Researcher: An isoleucine on a helix of cytochrome c552 from Aquificota sits among the side chains of a nanobody designed against it. Both chains are numbered sequentially, with no antibody numbering scheme.

The target, possibly one domain of the protein, is: MKKLLLAGLAVAGLTFAADGKAIFQQKGCGSCHQANVDTVGPSLKKIAQAYAGKEDQLIKFLKGEAPAIVDPAKEAIMKPQLTMLKGLSDAELKALADFILSHK

The starting nanobody is: EVQLVESGGGQVETGGSLRLSCQASGSGFSLYLMAWFRQRPGKEREFVATIPPGGVFTTYGSSVKGRFTISRDNAKSTVYLQMNSLKPEDTAVYYCYALYAPLESWGQGTQVTVSS

Modeller: That is the target's Ile77. All structures here are predicted, and every effect comes from comparing computed interfaces, with nothing measured. Each candidate is built on the reference, the best design so far, and compared with it.

Researcher: Suppose p.Leu31Gly+p.Phe57Tyr is introduced. What happens to binding?

Modeller: Predicted binding decreases sharply. In the reference, the binder's Leu31 in CDR1 only grazes the target's Val40, while Phe57 in CDR2 lies against the target's Lys27, Gly28 and Met84. The candidate has no reliable placement. Glycine may loosen CDR1, or tyrosine's hydroxyl may fit poorly, but the two effects cannot be separated.

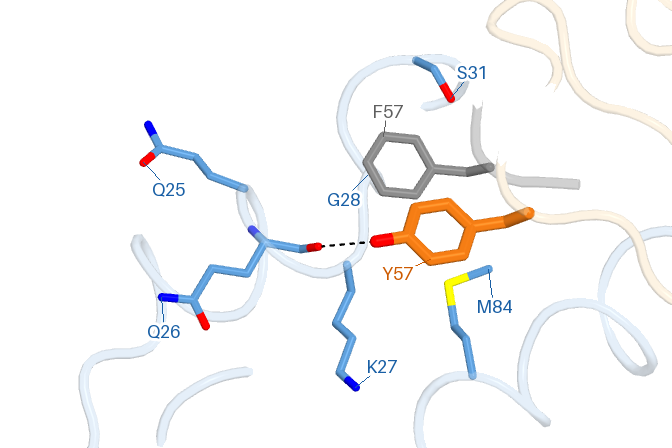
Binder p.Phe57Tyr near target Lys27, Gly28 and Met84, with the old side chain gray, the new one orange and target residues blue. Dashes in these pictures mark polar contacts in a single prediction; the discussion ignores those that don't recur across predictions.

Researcher: Does the p.Thr50Tyr+p.Thr59Asp candidate bind more tightly than the reference?

Modeller: No, it is predicted to bind far less tightly. Both CDR2 threonines hydrogen-bond to the target's Gln81, with Thr50 also touching Ile77 and Thr59 touching Met84. No dependable complex emerges once they are replaced. Tyrosine may be too long for this space, and aspartate puts a charge where a small neutral group sat.

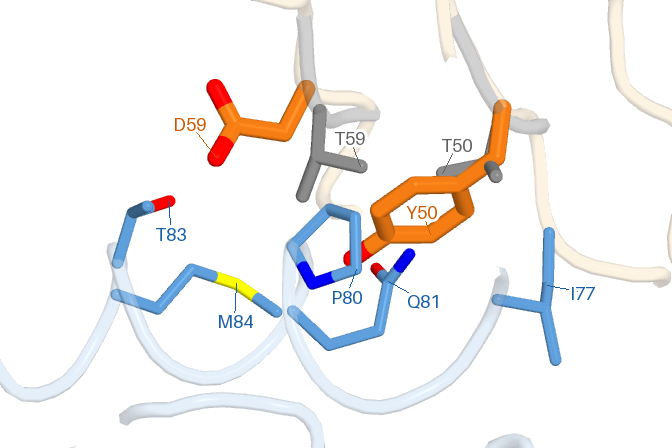
Binder p.Thr50Tyr+p.Thr59Asp, laid onto the reference pose, near target Ile77, Gln81 and Met84.

Researcher: If p.Leu33Trp+p.Tyr97Leu were made, would binding suffer?

Modeller: Yes, predicted binding would suffer badly. The binder's Leu33 in CDR1 rests on the target's Val40 and Ile77, and Tyr97 in CDR3 also meets Ile77. Enlarging one and shrinking the other keeps the patch hydrophobic, yet the candidate cannot be placed with confidence. Shape probably matters here, though either substitution could be responsible.

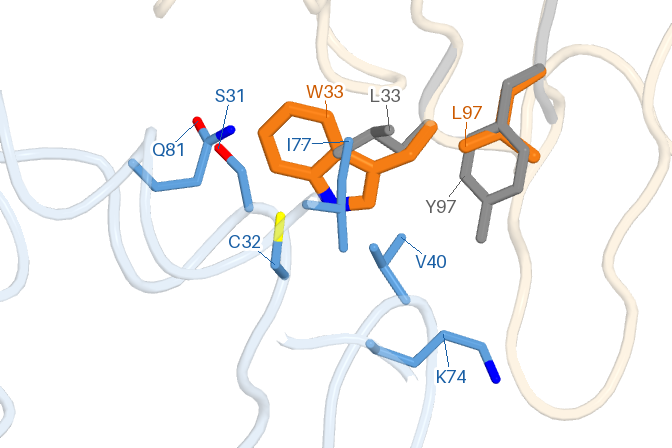
Binder p.Leu33Trp+p.Tyr97Leu, laid onto the reference pose, near target Val40, Lys74 and Ile77.

Researcher: What does p.Leu31Lys+p.Phe57Met do to binding?

Modeller: Computed binding drops steeply, and the pose becomes uncertain. Lysine brings a charge to the binder's slight contact with target Val40, while methionine replaces the flat ring over Lys27, Gly28 and Met84 with a flexible chain. The same two positions change together again, so their effects remain entangled.

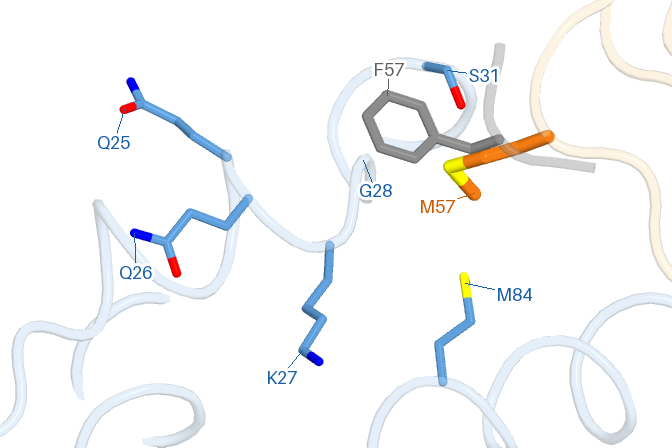
Binder p.Phe57Met near target Lys27, Gly28 and Met84.

Researcher: Is p.Leu33Asp+p.Phe57Leu a tighter binder than the reference?

Modeller: No, it is expected to be much weaker, with no trustworthy pose. Aspartate at binder position 33 would face the target's Val40 and Ile77, which offer its charge no partner. Leucine at 57 stays hydrophobic but lacks the aromatic face that covered Gly28. Either could account for the loss.

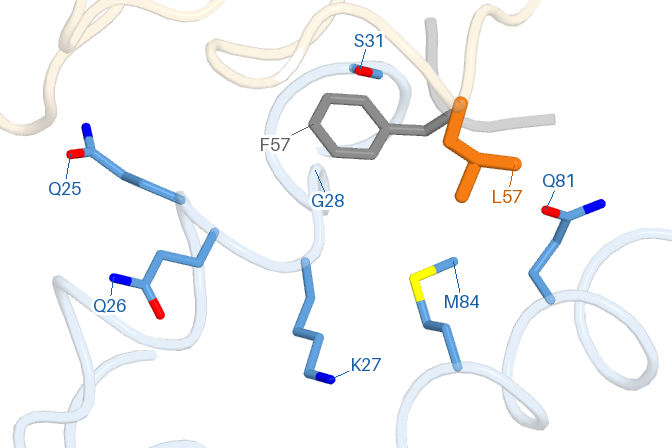
Binder p.Phe57Leu near target Lys27, Gly28 and Met84.

Researcher: Would binding suffer with p.Leu99Ile?

Modeller: Yes, severely, according to the prediction. The binder's Leu99 in CDR3 lies against Val40 and Lys74, both in target loops, and with isoleucine no convincing complex forms. The two side chains are isomers, but isoleucine branches next to the backbone, which may alter the loop's shape or shorten its reach.

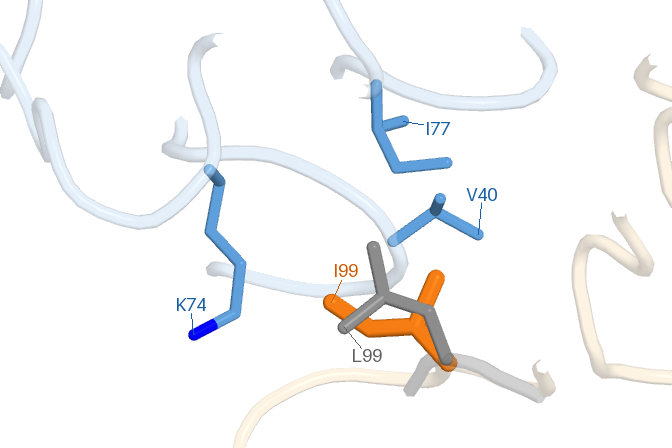
Binder p.Leu99Ile near target Val40, Lys74 and Ile77.

Researcher: Suppose the substitution is p.Tyr97Trp. What happens to binding?

Modeller: It falls a long way in the prediction. The binder's Tyr97 leans on the target's Ile77, whereas the tryptophan candidate has no settled position. Aromatic character is evidently not enough, and the wider double ring may crowd the other binder residues around Ile77.

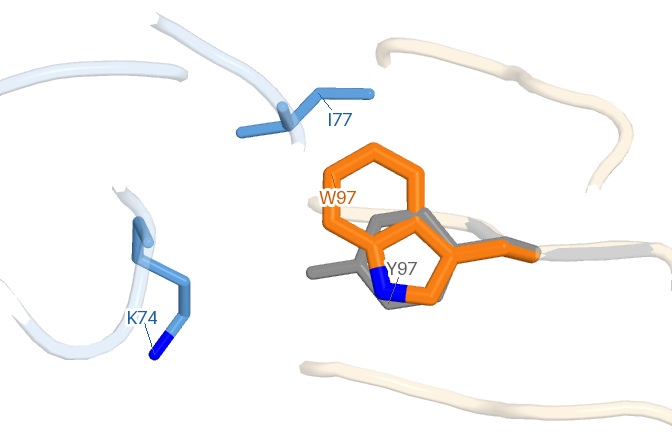
Binder p.Tyr97Trp, laid onto the reference pose, near target Lys74 and Ile77.

Researcher: Does the p.Pro52Phe candidate bind more tightly than the reference?

Modeller: Yes, it is predicted to bind more tightly, and it becomes the reference. The binder's Pro52 in CDR2 hardly reaches the target's Ser31, while phenylalanine presses against both Ser31 and Gln81, probably filling an underused space. Binder Thr50 shifts its packing from Ile77 to Gln81, and Tyr100 gains contact with Val40. The improvement comes even though binder Pro53 eases off Val40 and Glu104 loses its salt bridge to target Lys74.

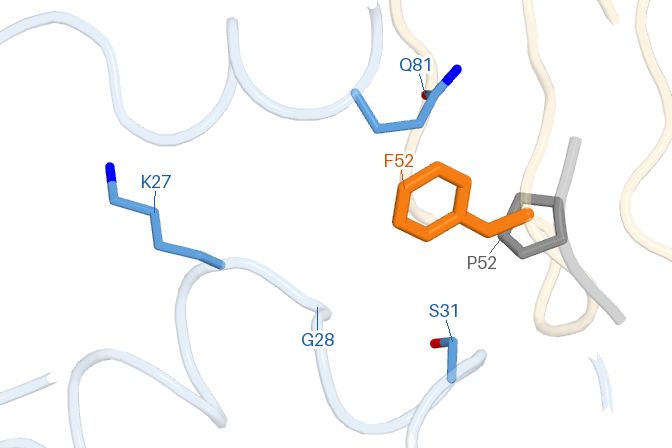
Binder p.Pro52Phe near target Gly28, Ser31 and Gln81.

Researcher: If p.Tyr97Arg were made, would binding suffer?

Modeller: Yes, the modelled loss is large, and the pose is no longer credible. Arginine replaces the binder's ring against target Ile77 with a flexible, positively charged chain. A hydrophobic neighbour gives that charge little compensation, and the nearby target Lys74 may repel it.

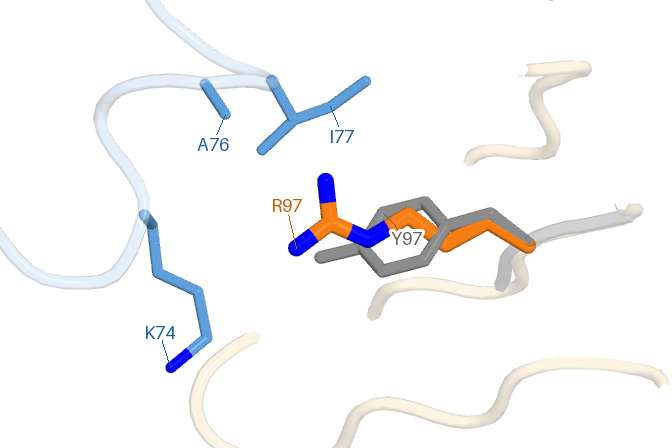
Binder p.Tyr97Arg, laid onto the reference pose, near target Lys74, Ala76 and Ile77.

Researcher: What happens to binding with p.Phe57Met alone?

Modeller: Predicted binding decreases greatly. The binder's Phe57 now covers the target's Gln26 as well as Lys27, Gly28 and Met84, and methionine alone is enough to leave the complex ill-defined. Glycine has no side chain, so the surface at Gly28 plausibly suits a flat, rigid ring better than a flexible chain.

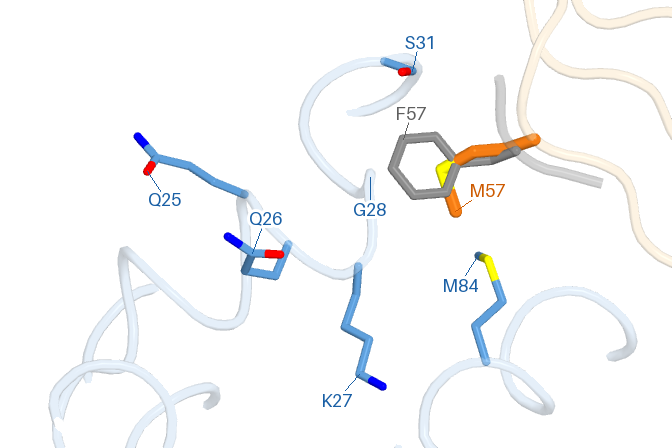
Binder p.Phe57Met near target Gln26, Lys27, Gly28 and Met84.

Researcher: Does p.Ala101Leu give tighter binding than the reference?

Modeller: Yes, tighter in the prediction, so it is carried forward alongside Phe52. The binder's Ala101 in CDR3 makes backbone-to-backbone hydrogen bonds with the target's Thr39 and Val40. Leucine keeps the bond to Thr39, gives up the one to Val40, and spreads its side chain over Asp38, Val40, Gly41 and Pro42. The salt bridge from binder Glu104 to target Lys74 also returns. The added buried surface may explain the gain.

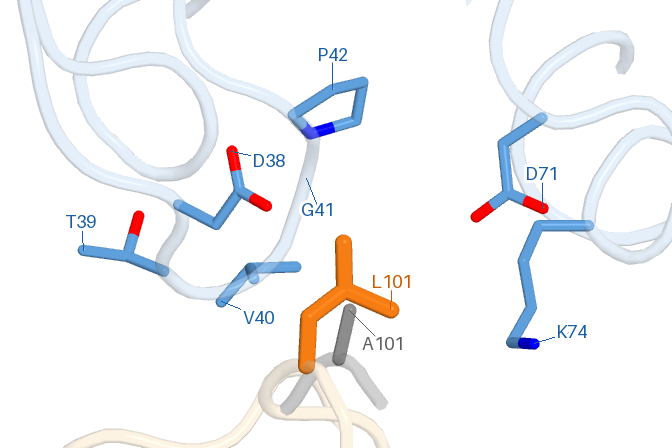
Binder p.Ala101Leu near target Asp38, Thr39, Val40, Gly41 and Pro42.

Researcher: Would p.Phe52Arg hurt binding?

Modeller: Yes, it is computed to hurt considerably. The binder's Phe52 sits against the target's Gly28, Ser31 and Gln81. Arginine instead hydrogen-bonds to Gln81 and to the backbone of Lys27 and Gly28, and touches Cys32 and Met84. Binder Leu99 gains contact with Ile77, but Phe47 loses its packing on Ile77, Thr50 on Gln81 and Thr59 on Met84. The new hydrogen bonds apparently do not pay for enclosing a charge and disturbing those neighbours.

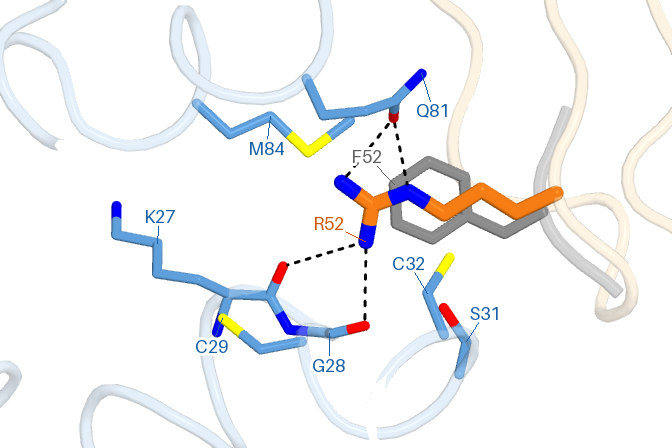
Binder p.Phe52Arg near target Lys27, Gly28, Cys32, Gln81 and Met84.

Researcher: Suppose p.Tyr100Glu is introduced. What happens to binding?

Modeller: Expected binding decreases by a wide margin. The binder's Tyr100 in CDR3 covers the target's Thr39 and Val40, which glutamate only brushes, and the salt bridge from binder Glu104 to Lys74 disappears. This uncharged part of the target loop seems better served by a broad ring than by a carboxylate.

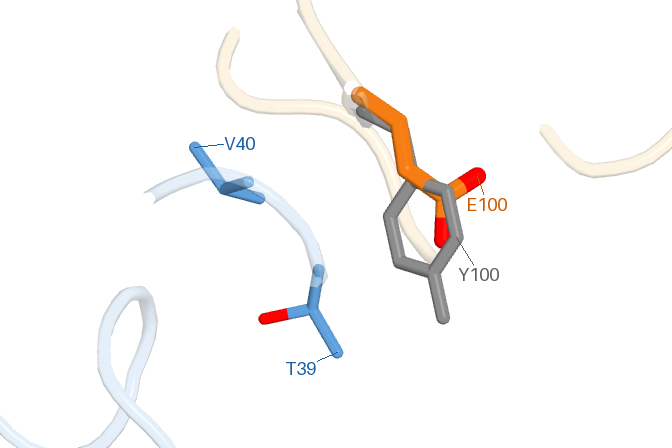
Binder p.Tyr100Glu near target Thr39 and Val40.

Researcher: Does the p.Tyr97Trp+p.Leu101Ala candidate bind more tightly than the reference?

Modeller: No, far less tightly by prediction, and its placement is unreliable. Returning to alanine removes the binder side chain that covered target Asp38, Val40, Gly41 and Pro42, while tryptophan displaces the tyrosine beside Ile77. Both substitutions go against earlier results, but this pair does not show how the loss divides.

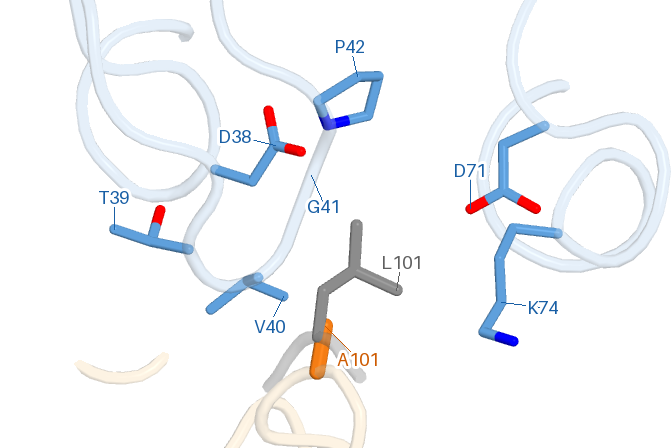
Binder p.Leu101Ala near target Asp38, Thr39, Val40, Gly41 and Pro42.

Researcher: If p.Tyr97Trp were made with Leu101 retained, would binding suffer?

Modeller: Yes, predicted binding would suffer heavily. Replacing the binder's tyrosine against target Ile77 again leaves no well-defined complex, even with Phe52 and Leu101 present. That suggests a local problem of fit, which better contacts elsewhere do not offset.

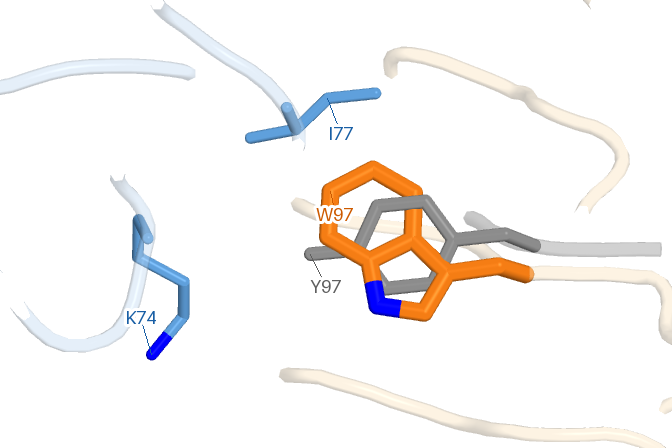
Binder p.Tyr97Trp near target Lys74 and Ile77.

Researcher: What does p.Ala35Leu+p.Leu101Gly do to binding?

Modeller: Predicted binding increases, making this the reference. The binder's Ala35 in CDR1 scarcely meets the target's Ile77, and leucine reaches it properly. Gly101 gives up the side-chain packing but forms backbone hydrogen bonds with both Thr39 and Val40. Binder Leu99 also gains Ile77, while Leu33 and Phe47 withdraw from it and Thr59 stops packing against Gln81. A better fit around Ile77 or closer backbone pairing could be responsible, and neither substitution can take the credit alone.

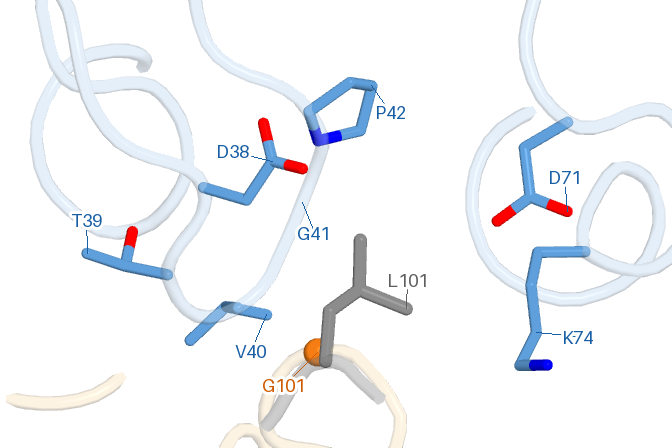
Binder p.Leu101Gly near target Thr39, Val40, Gly41 and Pro42.

Researcher: Is binding tighter with p.Pro53Asn+p.Leu99Trp than with the reference?

Modeller: No, it is modelled as much weaker. The binder's Pro53 in CDR2 only skims the target's Ser31, Cys32 and Val40, whereas asparagine rests on Ser31 and hydrogen-bonds to its backbone. Trp99 keeps leucine's contacts with Lys74 and Ile77 and adds a hydrogen bond to the Val40 backbone. However, binder Leu35 and Phe37 lose Ile77, and Phe52 loses Ser31. Tryptophan's bulk or the loss of proline's rigidity may be displacing those side chains.

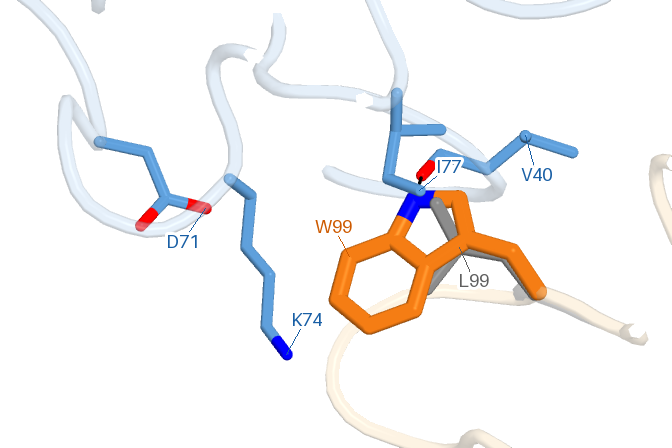
Binder p.Leu99Trp near target Val40, Lys74 and Ile77.

Researcher: Which design is best overall?

Modeller: The one carrying p.Ala35Leu+p.Pro52Phe+p.Ala101Gly relative to the start. It is predicted to bind far better than the starting nanobody, with a confidently modelled interface.

Its sequence is: EVQLVESGGGQVETGGSLRLSCQASGSGFSLYLMLWFRQRPGKEREFVATIFPGGVFTTYGSSVKGRFTISRDNAKSTVYLQMNSLKPEDTAVYYCYALYGPLESWGQGTQVTVSS

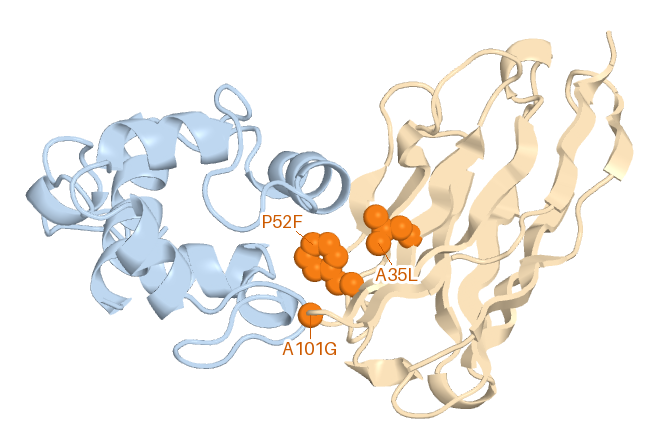
The whole final complex, with the target pale blue, the binder pale orange and the side chains that differ from the start as orange spheres.

Researcher: What does this target want from a binder?

Modeller: The predictions favor a close-fitting hydrophobic surround for the target's Ile77, supplied by binder Leu35, Phe37, Tyr97 and Leu99, with Leu33 on Val40 and Phe47 on Pro80. In CDR2 they favor phenylalanines at 52 and 57 over the surface around target Gly28, and the design keeps small threonines at 50 and 59 that hydrogen-bond to Gln81.

Along the target's Thr39 and Val40, they favor the ring of binder Tyr100 and backbone pairing from position 101. Leucine suits that position, as does glycine when combined with Leu35. The salt bridge from binder Glu104 to target Lys74 appears dispensable, since the best design lacks it.

They argue against charged side chains at binder positions 52, 97 and 100, and against even the conservative-looking methionine at 57, tryptophan at 97 and isoleucine at 99. Extra hydrogen bonds are not favored when they come at the expense of the surrounding packing.